Client: The target is a bacterial gluconate 2-dehydrogenase subunit 3 family protein: MDRRDLLRAVGAAAAFTMLPSTAEAAWASLAAAPNAGLQLLSATDAATLGALADTWFPRTDTPSATDVGVVAWIDVVVNEYYSDAERKQFNDGLAAIDALVQSGAVPMPAYSPASNAALFDVLEKKPRSDMAARGYWRLKGLVVHGYFTSERVQKEVLKNEIMPGRYVGDAPHIVPTR

The starting minibinder is: QSLKEILEESEDRTNAALFQSYLSAKSKYAGDKEIVKKIYKNYIKMMVFFQNIFENLFIELDKLQ

Predicted complex (target, then binder):
Amino acid sequence: MDRRDLLRAVGAAAAFTMLPSTAEAAWASLAAAPNAGLQLLSATDAATLGALADTWFPRTDTPSATDVGVVAWIDVVVNEYYSDAERKQFNDGLAAIDALVQSGAVPMPAYSPASNAALFDVLEKKPRSDMAARGYWRLKGLVVHGYFTSERVQKEVLKNEIMPGRYVGDAPHIVPTR
Amino acid sequence: QSLKEILEESEDRTNAALFQSYLSAKSKYAGDKEIVKKIYKNYIKMMVFFQNIFENLFIELDKLQ
């Protein structure tokens, strides 16, 4: 892909983001049957995914990622909505992250809060084509989407009526009601 | 403004629009559990679609840098 093609793709993605906020009826018409698949297919277990997810959303006066069930949600998405190729890429990405952790590139114990903070700093500096970086950015996206769409976050954190005008900008914000 | 910043902003806007559109549709059709299920499934499909799009765009951007 050359520079002109990249600019066209960015422009197309930007134009699409303007459409979803005005086309709510289209959401109802695009429903599809869920895919089969019930098991996480990775070298990393649920406890490891939970520790990584809780690094982005730790328990404070708001619930953690694991408190709201993000790991189980990711398992459903990966197993029911990913293609075989997407699942392989995700699992290869997580395996590459684990290889980095086991190599001694970050402090011990593996997947502790301090280890994960150092790990994230390393991963965010890698080229986006790096296998571990691909796993990282994919996982981060899944955790953010799973957290903010969870029933618990919507009811306990986002207690106000959720309208498009309340989320002007790049990302949703947690707004305590008290 | 750099191409990287433009791409990051576009991804953030896409995710915000997906989230806002989902919550608006869920609220509008809250009385119909079957429509809410369809809205949720469509949200997940759109999320996965755009994750693939932006992952590929960031990889291609690295090749230009």

Consultant: Every structure and outcome here comes from computational prediction, not from an assay.

Client: What does S10K do? In the binder's first helix, S10 only grazes target V10 and A14.

Consultant: Predicted binding is essentially unchanged, so the starting design remains the running best. The longer lysine packs against both residues, but binder K38 and N42 lose contact with target A31, perhaps cancelling any gain.

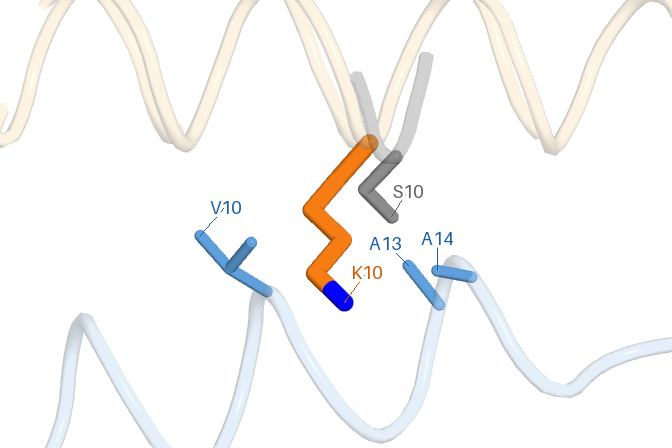
S10K beside target V10, A13 and A14, with the old side chain gray, the new one orange and target residues blue. Each close-up shows one of several predicted models, with close polar atoms joined by dashes; the text counts only contacts that most of the models share.

Client: And Y43F, in the second helix? Y43 packs against target W27, H145 and T149 and hydrogen-bonds to H145.

Consultant: This mutant is far less likely to bind, by the model. Phenylalanine still touches H145 and T149, but loses W27 and the hydrogen bond. The binder shifts, and its N15 also stops bonding to H145. The tyrosine hydroxyl probably holds this region in register.

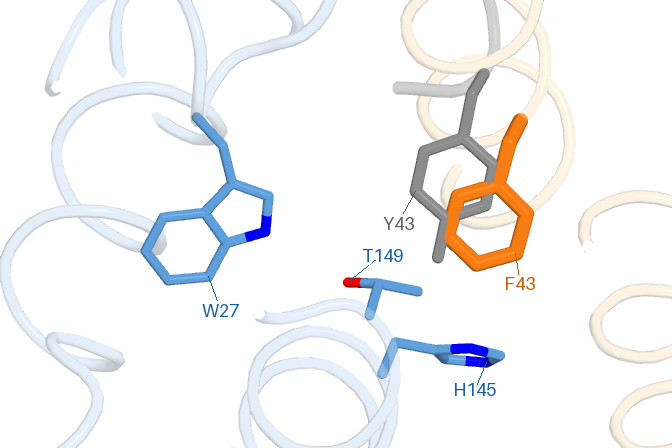
Y43F with target W27, H145 and T149.

Client: What about Y43H, putting a polar ring among those same three target residues?

Consultant: It is a poorer predicted binder, though the drop is smaller than with phenylalanine. Histidine just brushes H145 and T149, and binder Y22 loses target W27. Together, the two mutants suggest that the site needs both tyrosine's reach and its hydroxyl.

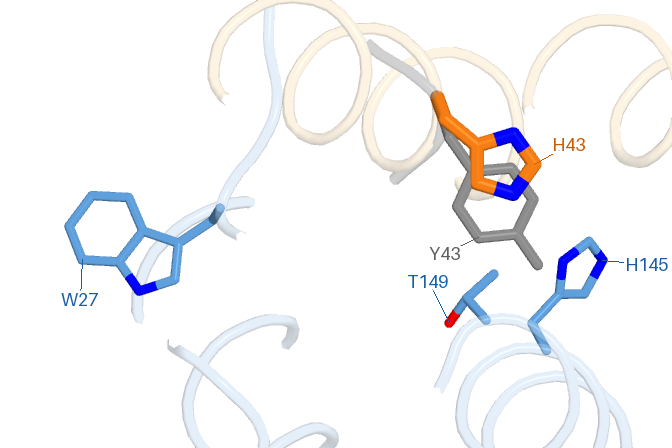
Y43H with target W27, H145 and T149.

Client: How does F58Y fare? Late in the second helix, F58 lies against target R128.

Consultant: The modelled interaction gets stronger, and this mutant becomes the running best. Tyrosine keeps the R128 contact, while binder F49 picks up target F16. A more polar ring may suit an arginine neighbour, but no new hydrogen bond appears there, so the cause is uncertain.

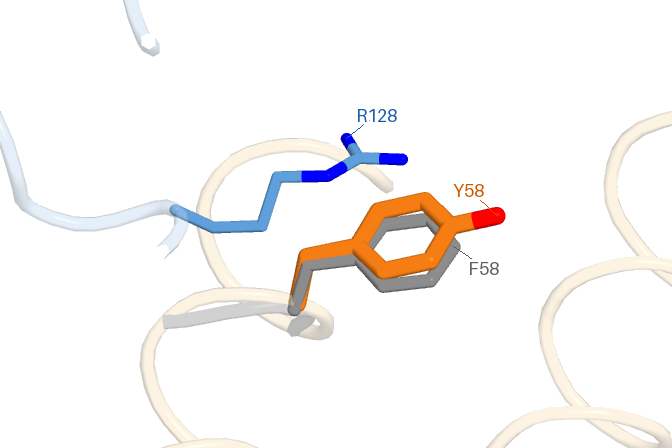
F58Y against target R128.

Client: With Y58 in place, what about I35E? I35, in the second helix, has no lasting contact with the target.

Consultant: The prediction is about level. Glutamate makes no lasting contact either, which probably explains why a charge is tolerated. The running best keeps I35.

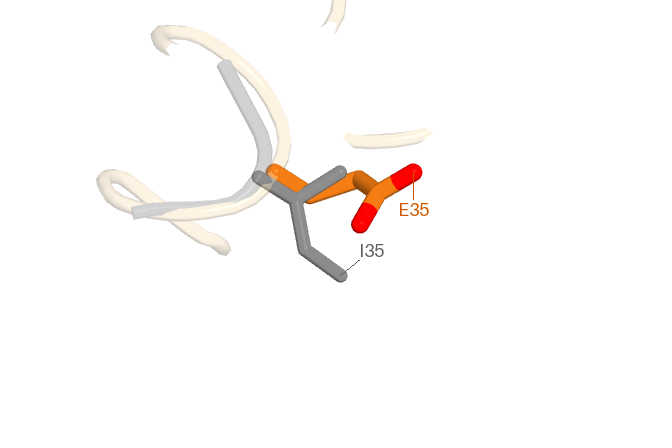
I35E, with no target residue near enough to show.

Client: And S27E? That first-helix serine also has no consistent partner on the target.

Consultant: Predicted binding stays much the same, so the mutation is not kept. Glutamate just reaches target I162, whose hydrocarbon side chain offers nothing to pair with its charge.

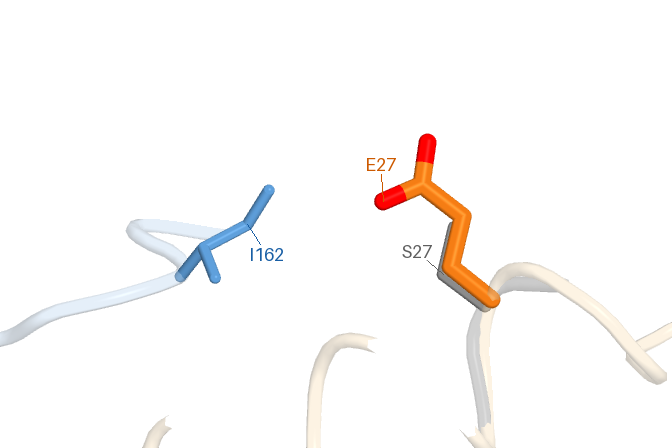
S27E near target I162.

Client: What happens with T14I? In the first helix, T14 rests on target T17.

Consultant: It comes out roughly even in the prediction and is set aside. The binder shifts, and isoleucine rests on target A14 instead, apparently trading one small contact for another.

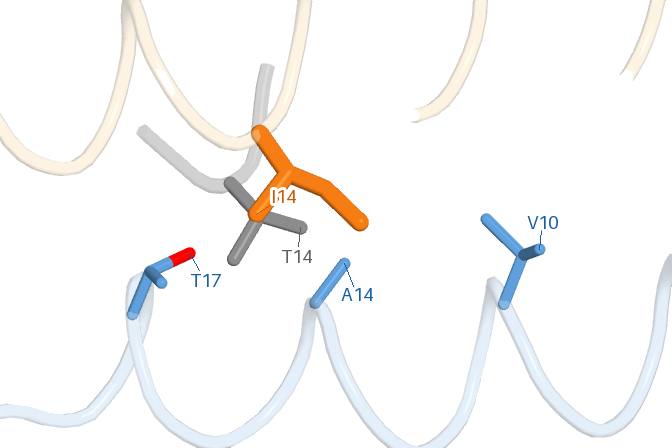
T14I with target V10, A14 and T17.

Client: How about L18M? In the running best, this first-helix leucine packs against target W27.

Consultant: The modelled interaction is about as strong as before, and L18 stays. The binder moves, and the flexible methionine leaves W27 to graze target H145. Several other binder residues surround W27, which may make this contact dispensable.

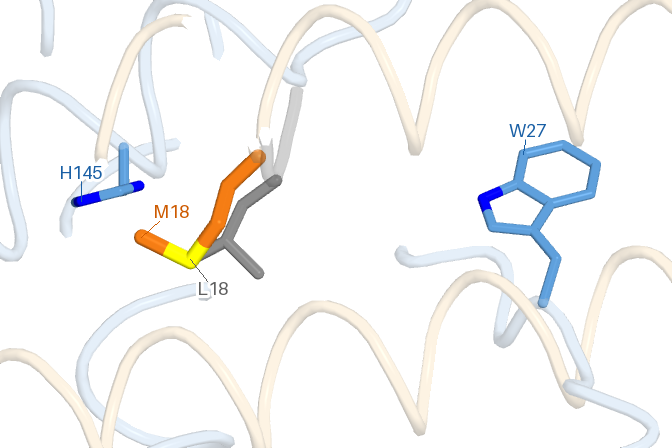
L18M with target W27 and H145.

Client: And L23Q? In the running best, L23 of the first helix only skims target Q154 and I162.

Consultant: This is a better predicted binder and becomes the running best, carrying Q23 and Y58. Glutamine packs against I162 and hydrogen-bonds to target Q154 and the backbone of E161. Binder S21 and Y40 also gain hydrogen bonds, to target W27 and T149 respectively. The amide seems to satisfy polar groups that leucine cannot.

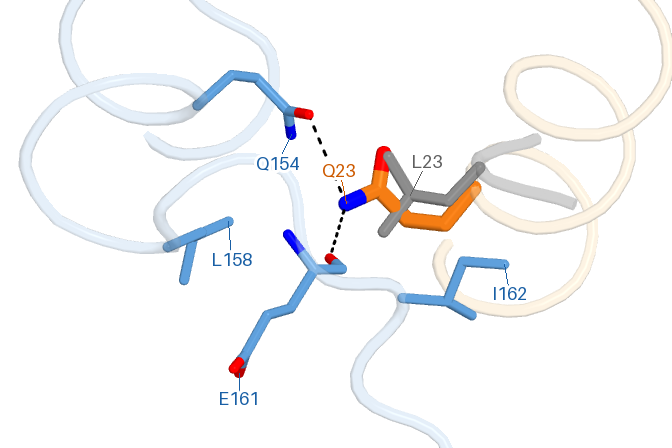
L23Q with target Q154, L158, E161 and I162.

Client: What does Q51E do? Midway along the second helix, Q51 hydrogen-bonds to target Y82 and R138.

Consultant: Predicted binding is sharply reduced. Glutamate forms a salt bridge with R138 and touches target G141, but the bond to Y82 disappears, as do the bonds gained by binder S21 and Y40. Glutamine can both donate and accept hydrogen bonds, whereas charged glutamate only accepts them and is costly to bury. That may outweigh the salt bridge.

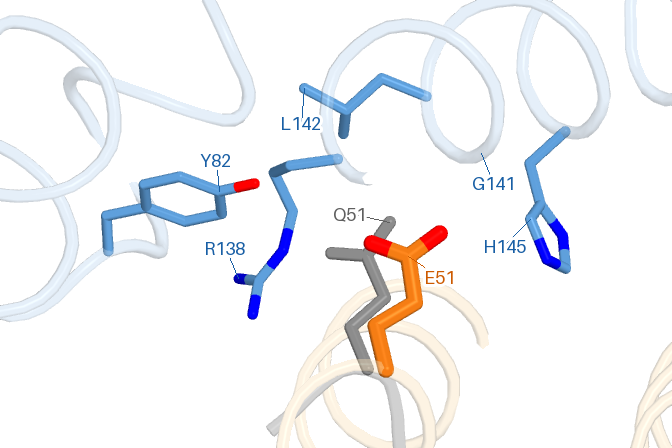
Q51E with target Y82, R138, G141, L142 and H145.

Client: What about K38Q? Early in the second helix, K38 lies against target L30.

Consultant: It comes out behind in the prediction. Glutamine holds no lasting contact, and although binder K45 takes over L30, binder S27 loses target I162. Lysine's long hydrocarbon stem probably suits the leucine better.

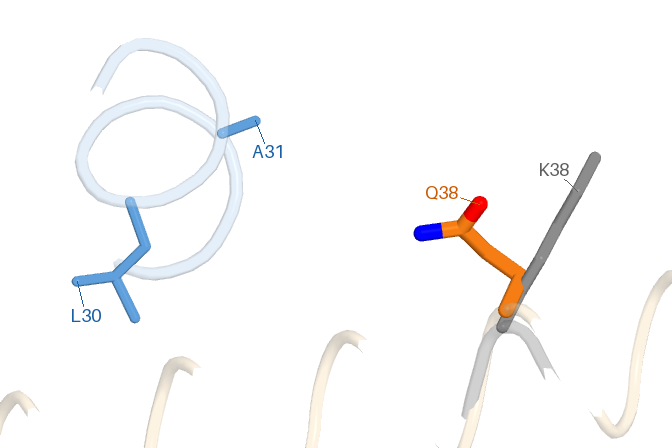
K38Q near target L30 and A31.

Client: And F49M? In the running best, this second-helix phenylalanine makes no regular target contact.

Consultant: Predicted binding hardly moves, so F49 stays. Methionine does not engage the target either. Binder S21 and N42 lose contacts with target W27, with no evident cost.

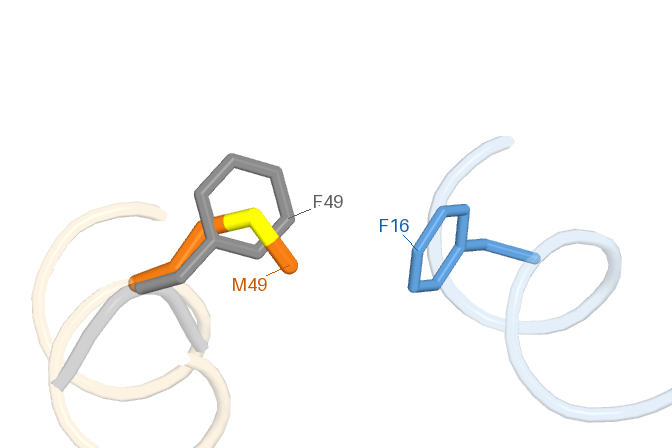
F49M near target F16.

Client: How does A25I do? A25, in the first helix, touches target W27.

Consultant: By the model, it is about as likely to bind as the running best, which keeps alanine. Isoleucine retains W27 and adds target E24, but binder Q23 loses its bond to the target's E161 backbone. The extra bulk seems to fit without helping.

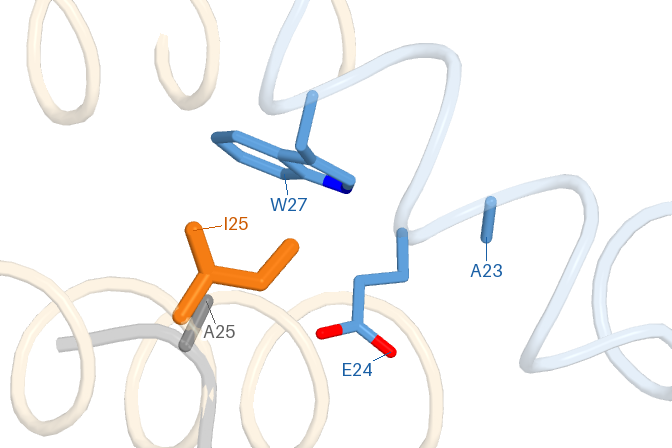
A25I with target A23, E24 and W27.

Client: What about S10A, back at the serine that lightly touches target V10 and A14?

Consultant: The modelled interaction gets much weaker. Alanine only grazes V10, and binder S21 and Q23 lose their bonds to target W27 and the E161 backbone. These changes don't readily explain so large a drop, since similar losses are tolerated in other mutants. Lysine is neutral here in the starting design, so the serine hydroxyl itself does not seem essential.

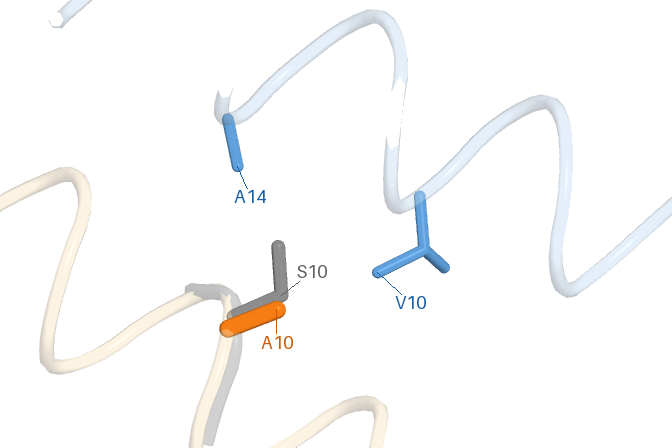
S10A beside target V10 and A14.

Client: And D62L? Near the binder's C-terminus, D62 packs against target P127 and S129. It hydrogen-bonds to the S129 side chain and the backbones of R128 and S129.

Consultant: This mutant falls far behind in the prediction. The model cannot place it reliably, so there are no new contacts to describe. Leucine's side chain cannot form those hydrogen bonds, which probably fasten the end of the helix to this target loop.

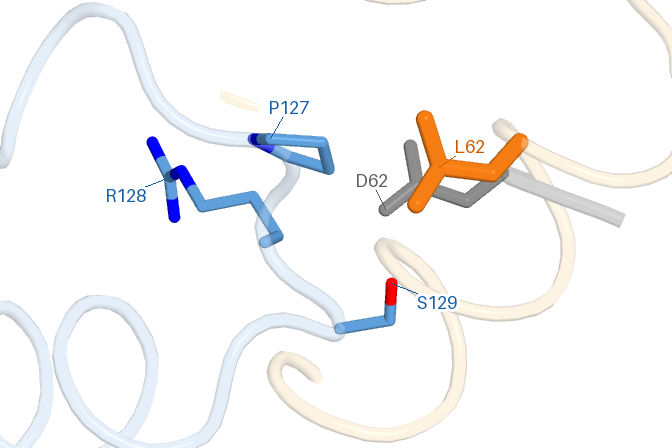
D62L by target P127, R128 and S129.

Client: What happens with N15Y? From the first helix, N15 touches and hydrogen-bonds to target H145.

Consultant: It is a much poorer predicted binder. Tyrosine still touches H145 but no longer bonds to it. Binder Y22 loses target T149, and binder Q23 and Q51 lose bonds to the target's E161 backbone and Y82. The large ring probably disturbs a site that suits a compact amide.

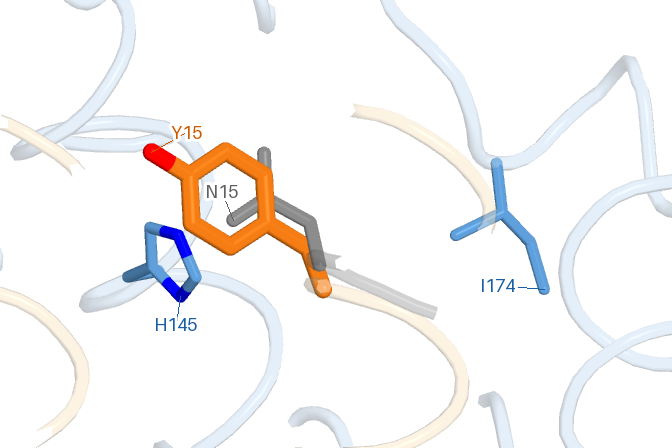
N15Y with target H145 and I174.

Client: And I59V? Late in the second helix, I59 packs against target S129 and R134.

Consultant: Predicted binding is effectively unchanged, and the mutation is not adopted. Valine keeps both contacts, and binder E55 gains packing against R134, so the extra carbon of isoleucine appears unnecessary.

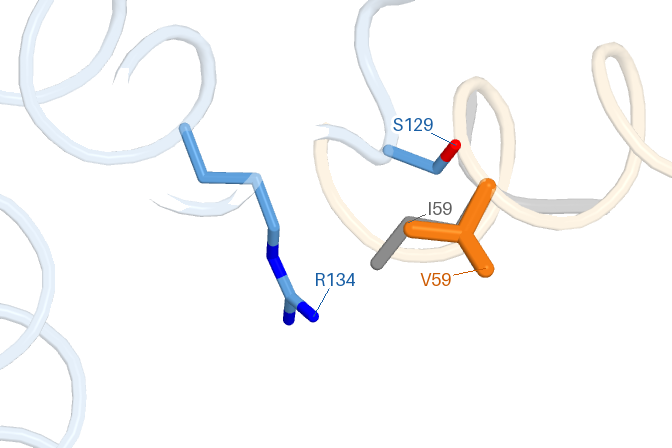
I59V with target S129 and R134.

Client: Which design is best overall?

Consultant: The one carrying F58Y and L23Q, a better predicted binder than the start, with a confidently modelled interface: QSLKEILEESEDRTNAALFQSYQSAKSKYAGDKEIVKKIYKNYIKMMVFFQNIFENLYIELDKLQ

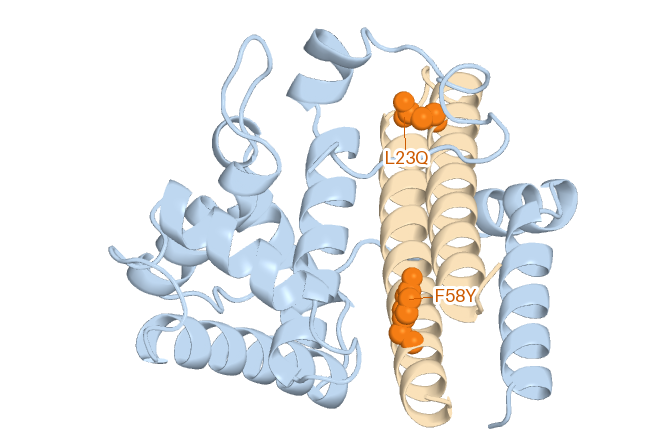
The whole final complex, with the target pale blue, the binder pale orange and the changed side chains, Q23 and Y58, as orange spheres.

Client: So what does this target want from a binder?

Consultant: The predictions favor well-matched hydrogen bonds set among hydrophobic contacts. Target H145 is best served by tyrosine at binder position 43 and a compact asparagine at 15. Glutamine suits 51, between target Y82 and R138, and also 23, beside target Q154 and the E161 backbone. At the target's P127 to S129 loop, the model favors aspartate at 62 and tyrosine at 58. It also prefers lysine at 38, against target L30.

Binder F19, Y22, I44, M47 and F50 supply hydrophobic packing, and E55 pairs with target R134 and R138, though no mutant tests these residues. Binder positions 14, 18, 25, 27, 35, 49 and 59 each tolerate the one substitution tried.

The predictions argue against removing the hydroxyl or shortening the side chain at 43, a bulky ring at 15, a negative charge at 51, glutamine at 38, leucine at 62 and, for unclear reasons, alanine at 10.